The target is an EAL domain-containing protein from Enterobacteriaceae.

Target sequence: MNIQYWSVPITSLNGQLLGVEIQPQIEIHGCRVIAGDVLKRQLHHEQMSVIRRKEEWFRSNGLLCAVSTPILPTETADYIKHFGLHWLDDVGRRGTTAVELLHGDYEVVRLNRRFSDELIGSVMFPVLLQNIHRCCDKVIVQVQDTNHHQLLKGCGVWAVQGMYKPIRFEHCEKLL

Starting minibinder sequence: MKFDEEVLKRLQELSKAKDDKKLEKALEKLIKEYSASSDPYDKKQARWLKFILRVVQVMAKRR

Predicted structure:
């Protein structure tokens, strides 16, 4: 099994690079696929080792580098910290994530993809963001295009993901 | 939806003021109204409002 690490850009609503999320991909029969939750959890320590090789570059450019560790259905929401940051993933996923906002001082939260896709067109999205901002300033929303960027900016969304192709992590400096 | 614009303004004002008791009451009223609707989209909004209510309740207990 050949594992490659990729950089998924995290950008401001104006397109400025704010950081990357490392993404493990595997090659199967000449096809490349994103590592599933089980494999991604197994790769956690390796991912941390990979991002540490570039720690000074991220720090000197003021860029985030994130590793997302999927939670099991029986666990509380997991968090990732690197360079001293705490963040909460999958906010809005059924049954667990609202309670997790109470448990810590998260610097970054990322909305669950399906939850934000369903809610971003609702008049309730601004109300949600206003209340999340009572405990966390930096919210990431996953998007495929710029169609909602004016709304996201007006709601104080800090960053987006999903619009730019990932590049190999060893070449992440080329994103600047 | 009959109250979307006026309701949105009220919820936003209550959130800014951090008036958690009034915000909870307003959310509970909306949840009841949307849950009683036969429109599947309204029922989906009720689920989203329940999540927002839970966030507000969590923030209200934080000291």
């Amino acid at each position: 099994m050949n594992i490659q690490y990729w950089s998924v850009p995290i950008t401001s609503l104006n397109g400025q690079l704010l950081g990357v999320e490392i993404q493990p991909q595997i090659e199967i029969h000449g096809c490349r696929v994103i590592a599933g939750d089980v494999l991604k959890r197994q790769l956690h320590h390796e991912q941390m080792s990979v991002i540490r090789r570039k720690e000074e570059w991220f720090r000197s450019n003021g860029l985030l580098c994130a590793v997302s560790t999927p939670i099991l259905p029986t666990e509380t929401a997991d968090y990732i910290k690197h360079f001293g940051l705490h963040w909460l993933d999958d906010v809005g996923r059924r049954g667990t994530t609202a309670v997790e906002l109470l448990h810590g001082d998260y610097e970054v939260v990322r909305l669950n993809r399906r939850f934000s896709d369903e809610l971003i067109g609702s008049v309730m999205f601004p109300v949600l963001l206003q209340n999340i901002h009572r405990c966390c300033d930096k919210v990431i929303v996953q998007v495929q295009d710029t169609n909602h960027h004016q709304l996201l900016k007006g709601c104080g969304v800090w960053a987006v993901q999903g619009m730019y192709k990932p590049i190999r992590f060893e070449h992440c400096e080329k994103l600047l | 939806m009959k109250f979307d614009e006026e309701v949105l303004k009220r919820l936003q004002e209550l959130s800014k003021a951090k008036d958690d008791k009034k915000l909870e009451k307003a959310l509970e009223k909306l949840i009841k109204e949307y849950s009683a609707s036969s429109d599947p989209y309204d029922k989906k909004q009720a689920r989203w409002l329940k999540f927002i209510l839970r966030v507000v309740q969590v923030m209200a207990k934080r000291r």

All structures and binding effects described here are computed predictions, not experimental measurements.

## Design 1: K44E

K44E is predicted to leave binding about unchanged, so the starting design remains the current lead. Binder Lys44, on helix 3, only grazes target Glu118. Glutamate puts a like charge near that residue, but the position seems too peripheral for this to matter much.

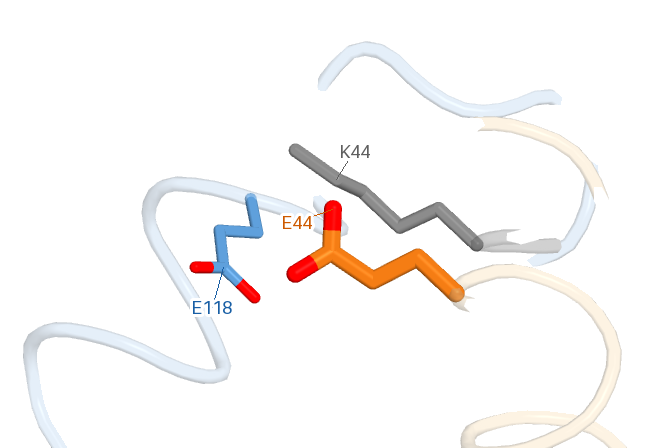
K44E beside target Glu118, with the old side chain gray, the new one orange and the target's residues blue. Only one of the repeated predictions is pictured each time, with dashes for its possible hydrogen bonds; the description keeps to bonds found in a majority of the models.

## Design 2: F51A

F51A is predicted to diminish binding and is set aside. Binder Phe51, on helix 3, rests against target Val91, Gly92, Ala98, Phe115 and Leu128. With alanine there, no reliable pose emerges, probably because a methyl group cannot fill this hydrophobic pocket.

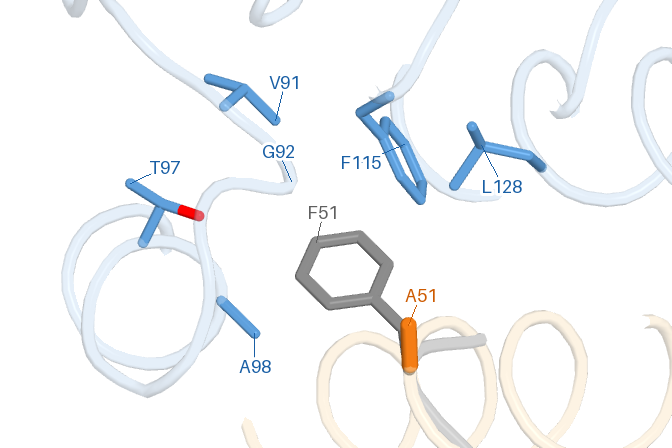
F51A laid onto the earlier design's pose, among target Val91, Gly92, Ala98, Phe115 and Leu128.

## Design 3: M59N

M59N is predicted to boost binding greatly, making this the current lead. Binder Met59, late in helix 3, lies against target Arg134 and Cys135. Asparagine keeps the Arg134 contact and hydrogen-bonds to the backbone of target Asn131, which suggests that a short amide suits this polar spot better than a flexible hydrophobic chain. Nearby, binder Val55 gains contact with target Ile132, while binder Arg54 leaves target Ala98.

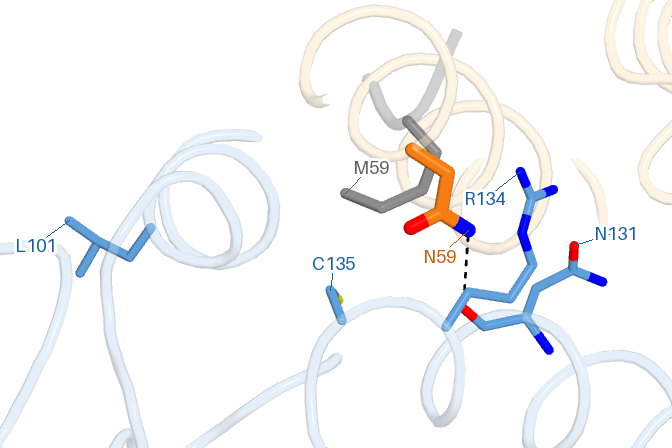
M59N with target Leu101, Asn131, Arg134 and Cys135.

## Design 4: V55T, N59T

Together, V55T and N59T are predicted to diminish binding sharply, and the lead stands. In the lead, binder Val55 contacts target Leu102, Asn131 and Ile132, and binder Asn59 bonds to the Asn131 backbone. The variant cannot be placed with confidence. Threonine may be too polar at 55, too short at 59, or both.

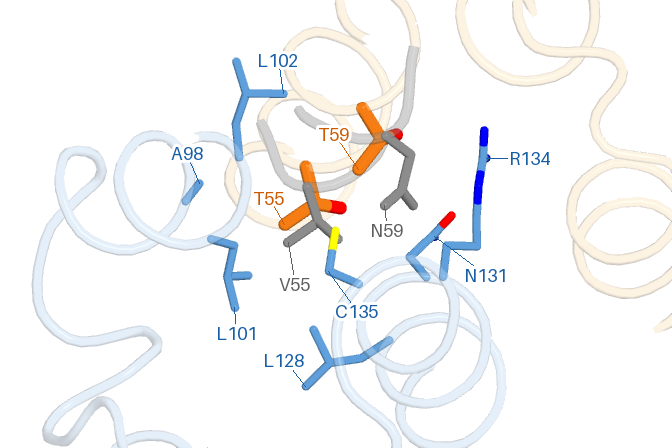
V55T and N59T near target Leu102, Leu128, Asn131 and Arg134.

## Design 5: L11G

L11G is predicted to diminish binding greatly and is not adopted. Binder Leu11, on helix 1, covers target Met124 and Val127, whereas glycine only brushes target Val123, Pro126 and Val127. The pose shifts, and binder Ser15 loses its hydrogen bond to target Asn131. Binder Lys18 and Trp48 also part from target Arg134 and Ser122, respectively. The lost hydrophobic packing appears to go uncompensated.

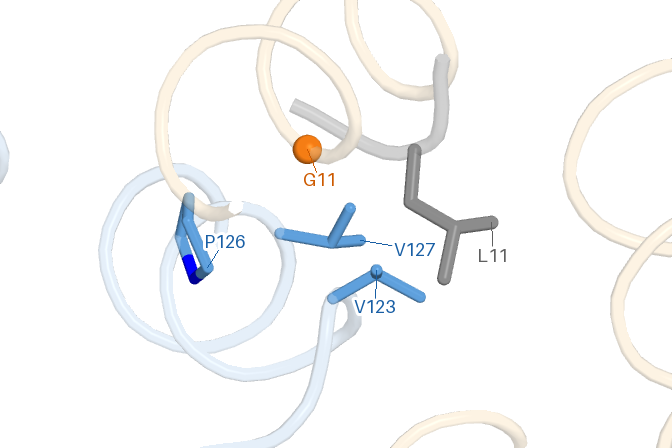
L11G near target Val123, Pro126 and Val127, with the old binder laid onto the new pose.

## Design 6: L23P, V55A

Pairing L23P with V55A is predicted to diminish binding severely, so neither is kept. Binder Leu23, on helix 2, hardly reaches target Asn131, while binder Val55 sits against target Leu102, Asn131 and Ile132. The variant has no dependable pose. Proline could disrupt helix 2 and alanine could leave a gap at the interface, but their effects cannot be separated.

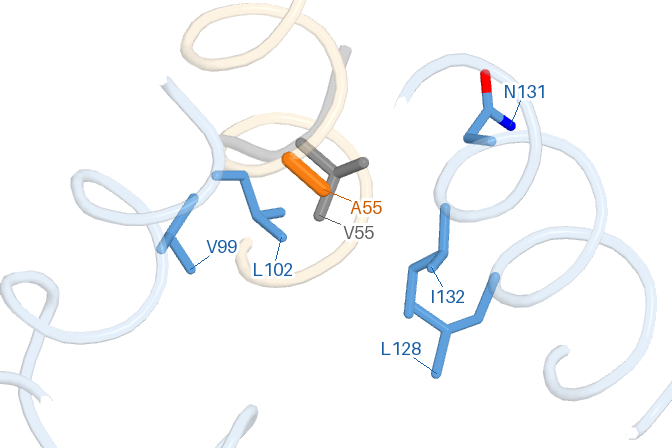
V55A laid onto the earlier design's pose, near target Leu102, Leu128, Asn131 and Ile132.

## Design 7: F51S, K61A, R62N

F51S, K61A and R62N are jointly predicted to diminish binding greatly, and the lead is retained. No convincing pose is found. Serine removes the binder's ring from the pocket around target Val91, Phe115 and Leu128. Binder Arg62 had bonded to the backbone of target Leu102 and Gly104, which asparagine may be too short to reach, while binder Lys61 had no consistent contact. Design 2 makes position 51 a likely contributor.

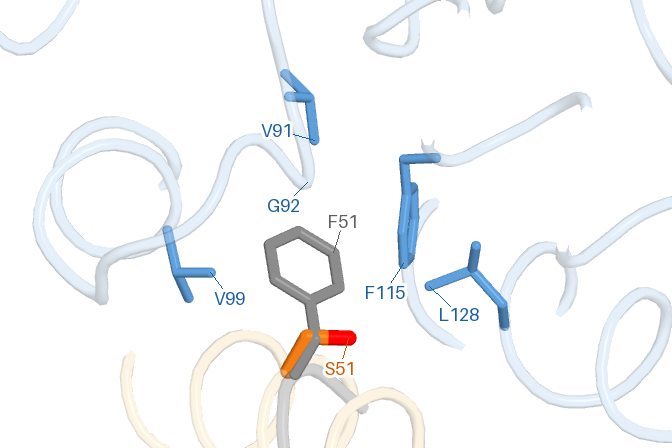
F51S laid onto the earlier design's pose, among target Val91, Gly92, Val99, Phe115 and Leu128.

## Design 8: L11G, L23Q

The combination of L11G and L23Q is predicted to boost binding and becomes the current lead. Binder Gly11 again makes only glancing contact. Binder Gln23, however, lies against target Val127 and hydrogen-bonds to target Asn131, which Leu23 scarcely touched. The pose shifts: binder Ser15 loses its bond to Asn131, but binder Asp4 bonds to target His148 and binder Val7 meets target Gly121 and Leu151.

Design 5 tested L11G alone on the same lead, so L23Q accounts for the reversal, plausibly by replacing the lost bond to Asn131. Whether glutamine would help without Gly11 is untested.

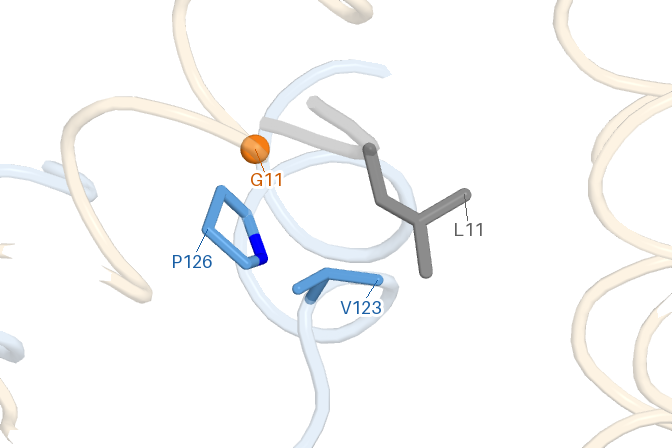
L11G near target Val123 and Pro126, with the old binder laid onto the new pose.

## Design 9: F3N, S15A

F3N with S15A is predicted to boost binding, and both are carried forward in the new lead. Binder position 3 has no stable target contact before or after, and binder Ala15 touches target Val127 and Gln130 just as serine did. Binder Met1 gains contact with target Asn147, while binder Trp48 loses packing against target Glu118. These contacts do not explain the gain, though alanine may stabilize helix 1.

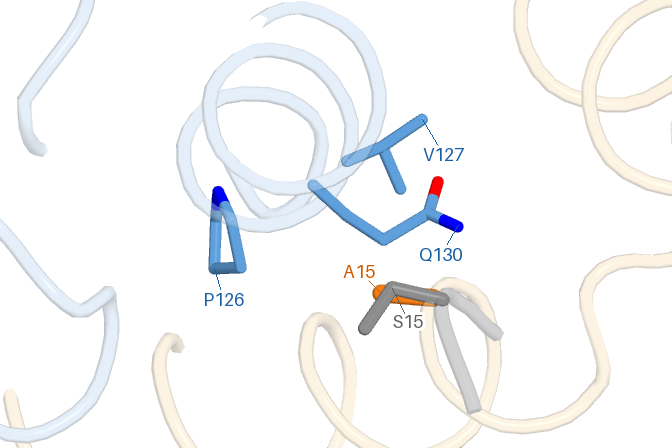
S15A beside target Pro126, Val127 and Gln130.

## Design 10: N59Y

N59Y is predicted to diminish binding drastically and is discarded. Binder Asn59 now sits between target Leu102 and Arg134, hydrogen-bonding to both the backbone and side chain of target Asn131. Tyrosine yields no trustworthy pose. Its ring is probably too bulky and cannot reproduce the amide's short-range bonds.

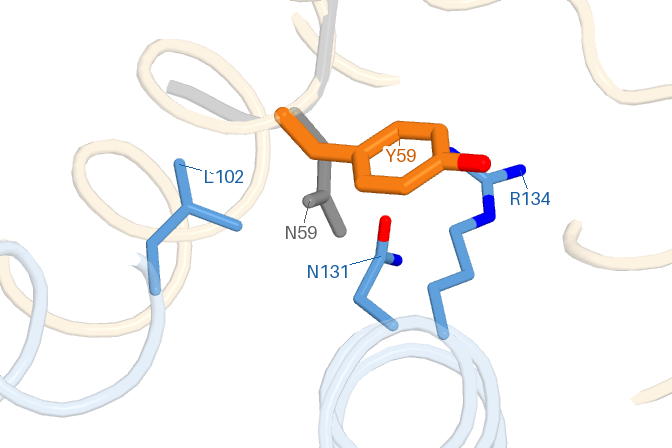
N59Y with target Leu102, Asn131 and Arg134.

## Design 11: W48H, I52V, R54A

As a group, W48H, I52V and R54A are predicted to boost binding, giving a new lead. All three shrink side chains on binder helix 3. His48 keeps tryptophan's contact with target Phe115 and its hydrogen bond to target Glu118, but gives up target Gly92, Arg114 and Leu119. Val52 retains target Leu128 while releasing Phe115, Leu119 and Met124. Ala54 only skims target Ala98, which binder Val58 now contacts.

Smaller side chains may let the helix seat more comfortably, but no single mutation can be credited.

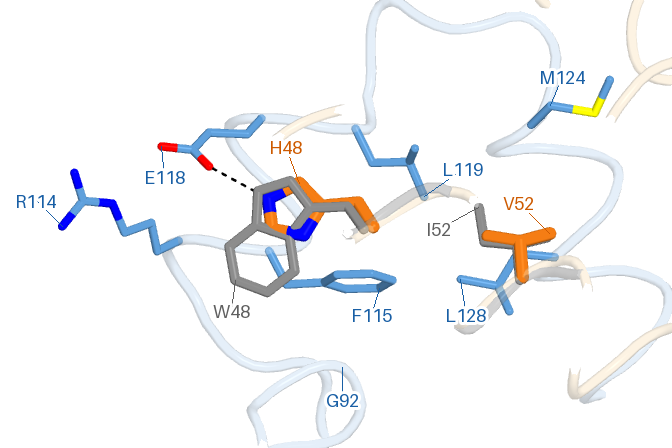
W48H and I52V near target Phe115, Glu118, Leu119, Met124 and Leu128.

## Design 12: V55F

V55F is predicted to diminish binding greatly, leaving the lead in place. Binder Val55 fits against target Ala98, Leu102 and Leu128. Phenylalanine keeps Ala98 but otherwise reaches target Leu101, Asn131 and Ile132. Binder Asn59 loses contact with Leu102, and binder Arg62 loses both its bond to the Leu102 backbone and its contact with target His103. The ring seems to dislodge the end of helix 3.

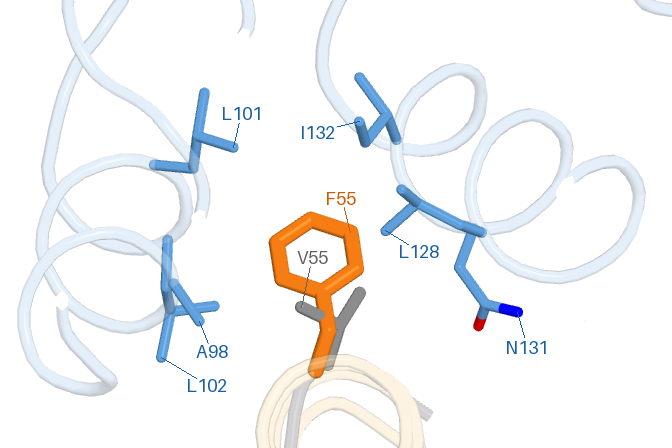
V55F among target Ala98, Leu101, Leu102, Leu128, Asn131 and Ile132.

## Design 13: L30A, L49W

Combining L30A and L49W is predicted to diminish binding steeply, and the pair is dropped. Binder Leu30, on helix 2, and Leu49, on helix 3, both press on target Met124. Alanine nearly loses that contact, while tryptophan keeps it and adds a hydrogen bond to target Ser122. The new bond may be a poor trade for two leucines fitted around the methionine, and either mutation could also disturb the binder's core.

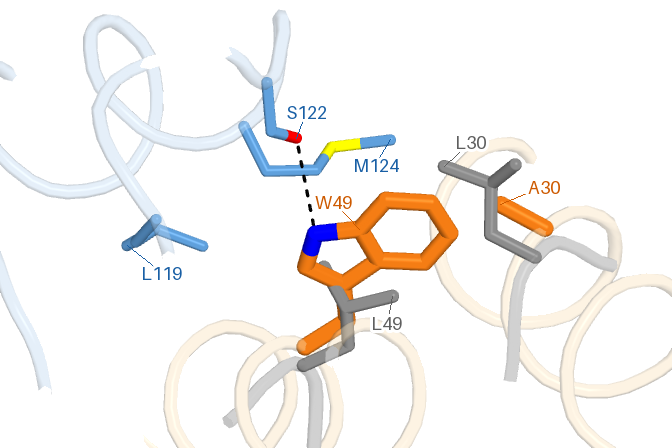
L49W and L30A with target Leu119, Ser122 and Met124.

## Design 14: D4E, F51M

D4E plus F51M is predicted to diminish binding, so the lead is unchanged. Binder Glu4 preserves the hydrogen bond to target His148 but packs less against it, and binder Val7 and Leu8 lose target contacts. Binder Met51 keeps target Gly92 and Phe115 while trading Val91 for Gly95. Methionine may fill the pocket less well than a ring, although the loosening of helix 1 could also contribute.

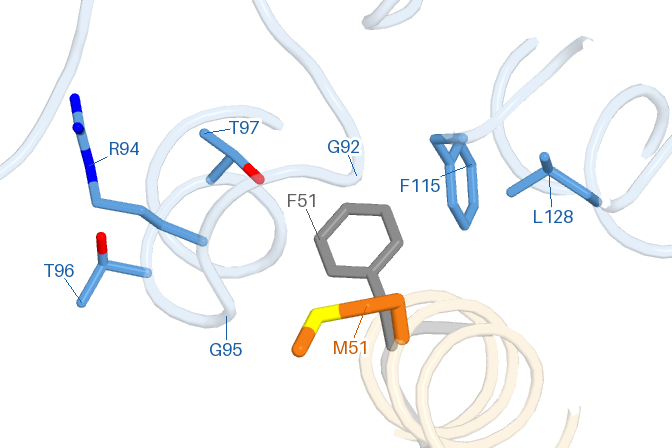
F51M near target Gly92, Gly95, Phe115 and Leu128.

## Design 15: Q45N, V55W

Q45N and V55W together are predicted to diminish binding greatly and are not retained. Binder Gln45 bonds to the backbone of target Glu118, which the shorter asparagine hardly reaches. Binder Trp55 spreads onto target Leu101, Asn131 and Ile132 and leaves Leu102. As in design 12, binder Asn59 and Arg62 lose their hold on Leu102, so excess bulk at 55 is a likely cause.

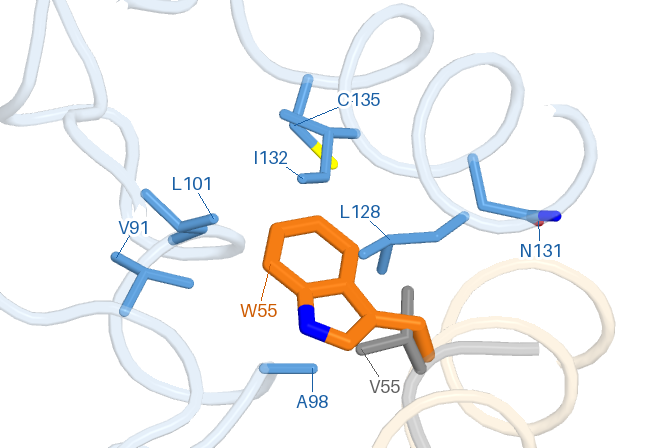
V55W among target Ala98, Leu101, Leu128, Asn131 and Ile132.

## Design 16: D4T, L8R, R10W

With D4T, L8R and R10W, predicted binding is essentially the same, and the lead stays. Binder Thr4 and Arg8 give up the contacts their predecessors made with target His148, Leu151 and Gly154. Binder Trp10 keeps target Val123 and adds Met124, while binder Gln12 and Ala15 meet target Pro126. Helix 1 appears able to exchange one set of contacts for another.

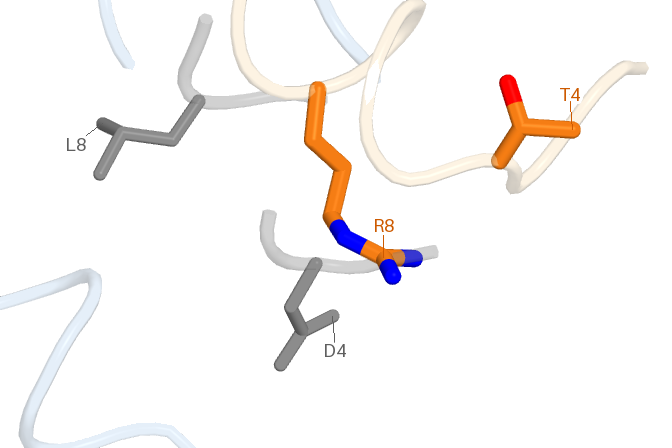
L8R and D4T, with the old binder laid onto the new pose and no target residue close enough to be drawn.

## Design 17: Q45E, F51E, R63L

The set Q45E, F51E and R63L is predicted to diminish binding sharply and is rejected. Binder Glu45 lacks glutamine's bond to the backbone of target Glu118. Binder Glu51 loses target Val91, contacts Arg94 and bonds to the Gly95 backbone, but places a charge beside Phe115. Binder Val55 also leaves target Ala98 and Leu102. Leu63 removes a like-charge pairing between the binder's terminus and target Arg134, but any relief seems outweighed by the losses along helix 3.

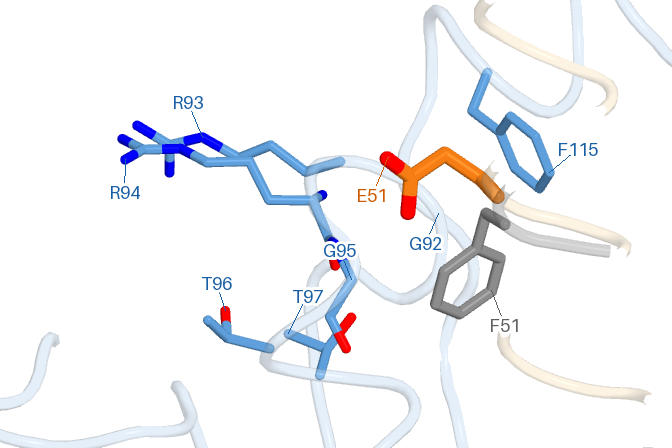
F51E near target Gly92, Arg94, Gly95 and Phe115.

## Design 18: N3L, D20N

N3L with D20N is predicted to make little difference to binding, and neither is adopted. Binder Asn3 only brushes target Gly121, whereas leucine lies against target His148, and binder Asp4 loses its contacts there. On helix 2, binder Asn20 gives up aspartate's salt bridge to target Arg134. Either these interactions matter little, or new helix 1 contacts with target Val123 and Pro126 offset their loss.

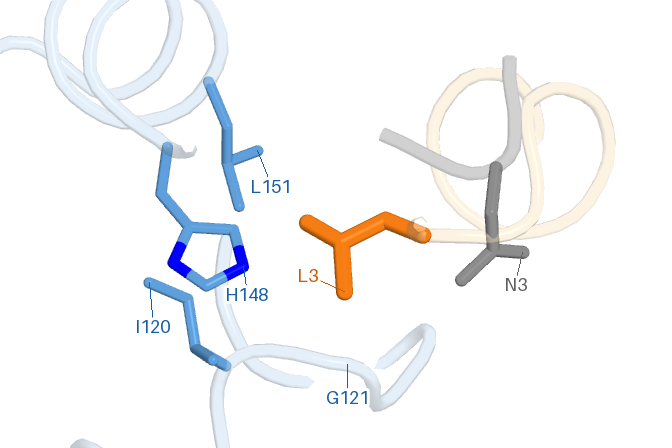
N3L near target Ile120, Gly121, His148 and Leu151.

## Design 19: H48K

H48K is predicted to diminish binding greatly, and the lead holds. Binder His48 rests on target Phe115 and bonds to Glu118. Lysine might seem a good partner for that glutamate, but the binder adopts a different pose, with Lys48 against target Leu102 and Cys135 and bonded to the Gly104 backbone. Tryptophan and histidine both support the earlier site, suggesting that a ring able to donate a hydrogen bond matters more than positive charge.

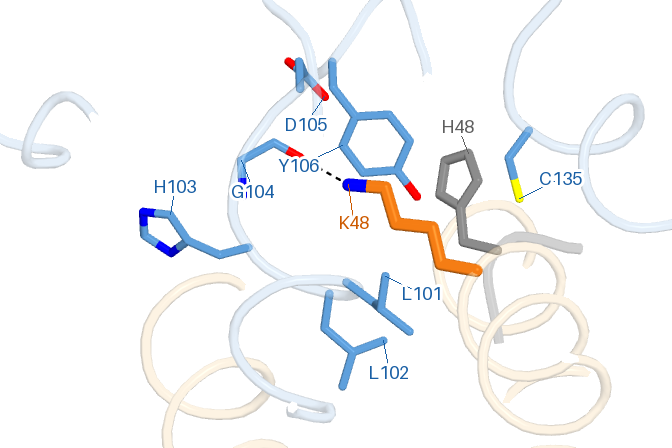
H48K near target Leu102, Gly104 and Cys135, with the old binder laid onto the new pose.

## What the predictions favor

The best overall is design 11, which carries F3N, L11G, S15A, L23Q, W48H, I52V, R54A and M59N. It has a confidently modelled interface and is predicted to bind far better than the starting design.

Final sequence: MKNDEEVLKRGQELAKAKDDKKQEKALEKLIKEYSASSDPYDKKQARHLKFVLAVVQVNAKRR

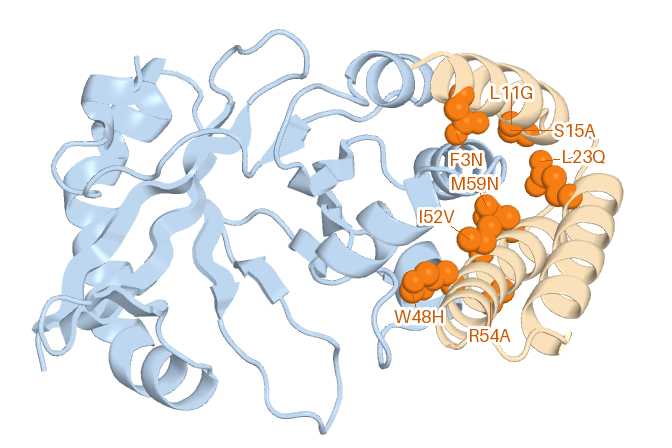
The final complex, with the target pale blue, the binder pale orange and side chains that differ from the start as orange spheres.

Binder helix 3 carries most of the interface. The predictions favor histidine at 48, against target Phe115 and Glu118, and phenylalanine at 51, in the pocket around target Val91, Gly92 and Phe115. They favor compact valine at 55, against target Ala98, Leu102 and Leu128, and asparagine at 59, bonding to target Asn131. Binder Gln45 and Arg62 add bonds to the target backbone on either side.

From binder helix 2, Gln23 supplies another amide for target Asn131, and Leu30 joins binder Leu49 around target Met124. Glycine at binder position 11 is favored only alongside Gln23. The binder's N-terminal contacts and the Asp20 salt bridge look more negotiable.

The predictions argue against lysine at binder position 48, alanine at 51, aromatic bulk at 55 and tyrosine at 59. Designs with serine, methionine or glutamate at 51, alanine or threonine at 55, or threonine at 59 also fare worse, though always with other mutations present. Overall, the models favor hydrophobic side chains sized to their pockets and amides within reach of target Asn131, rather than added bulk.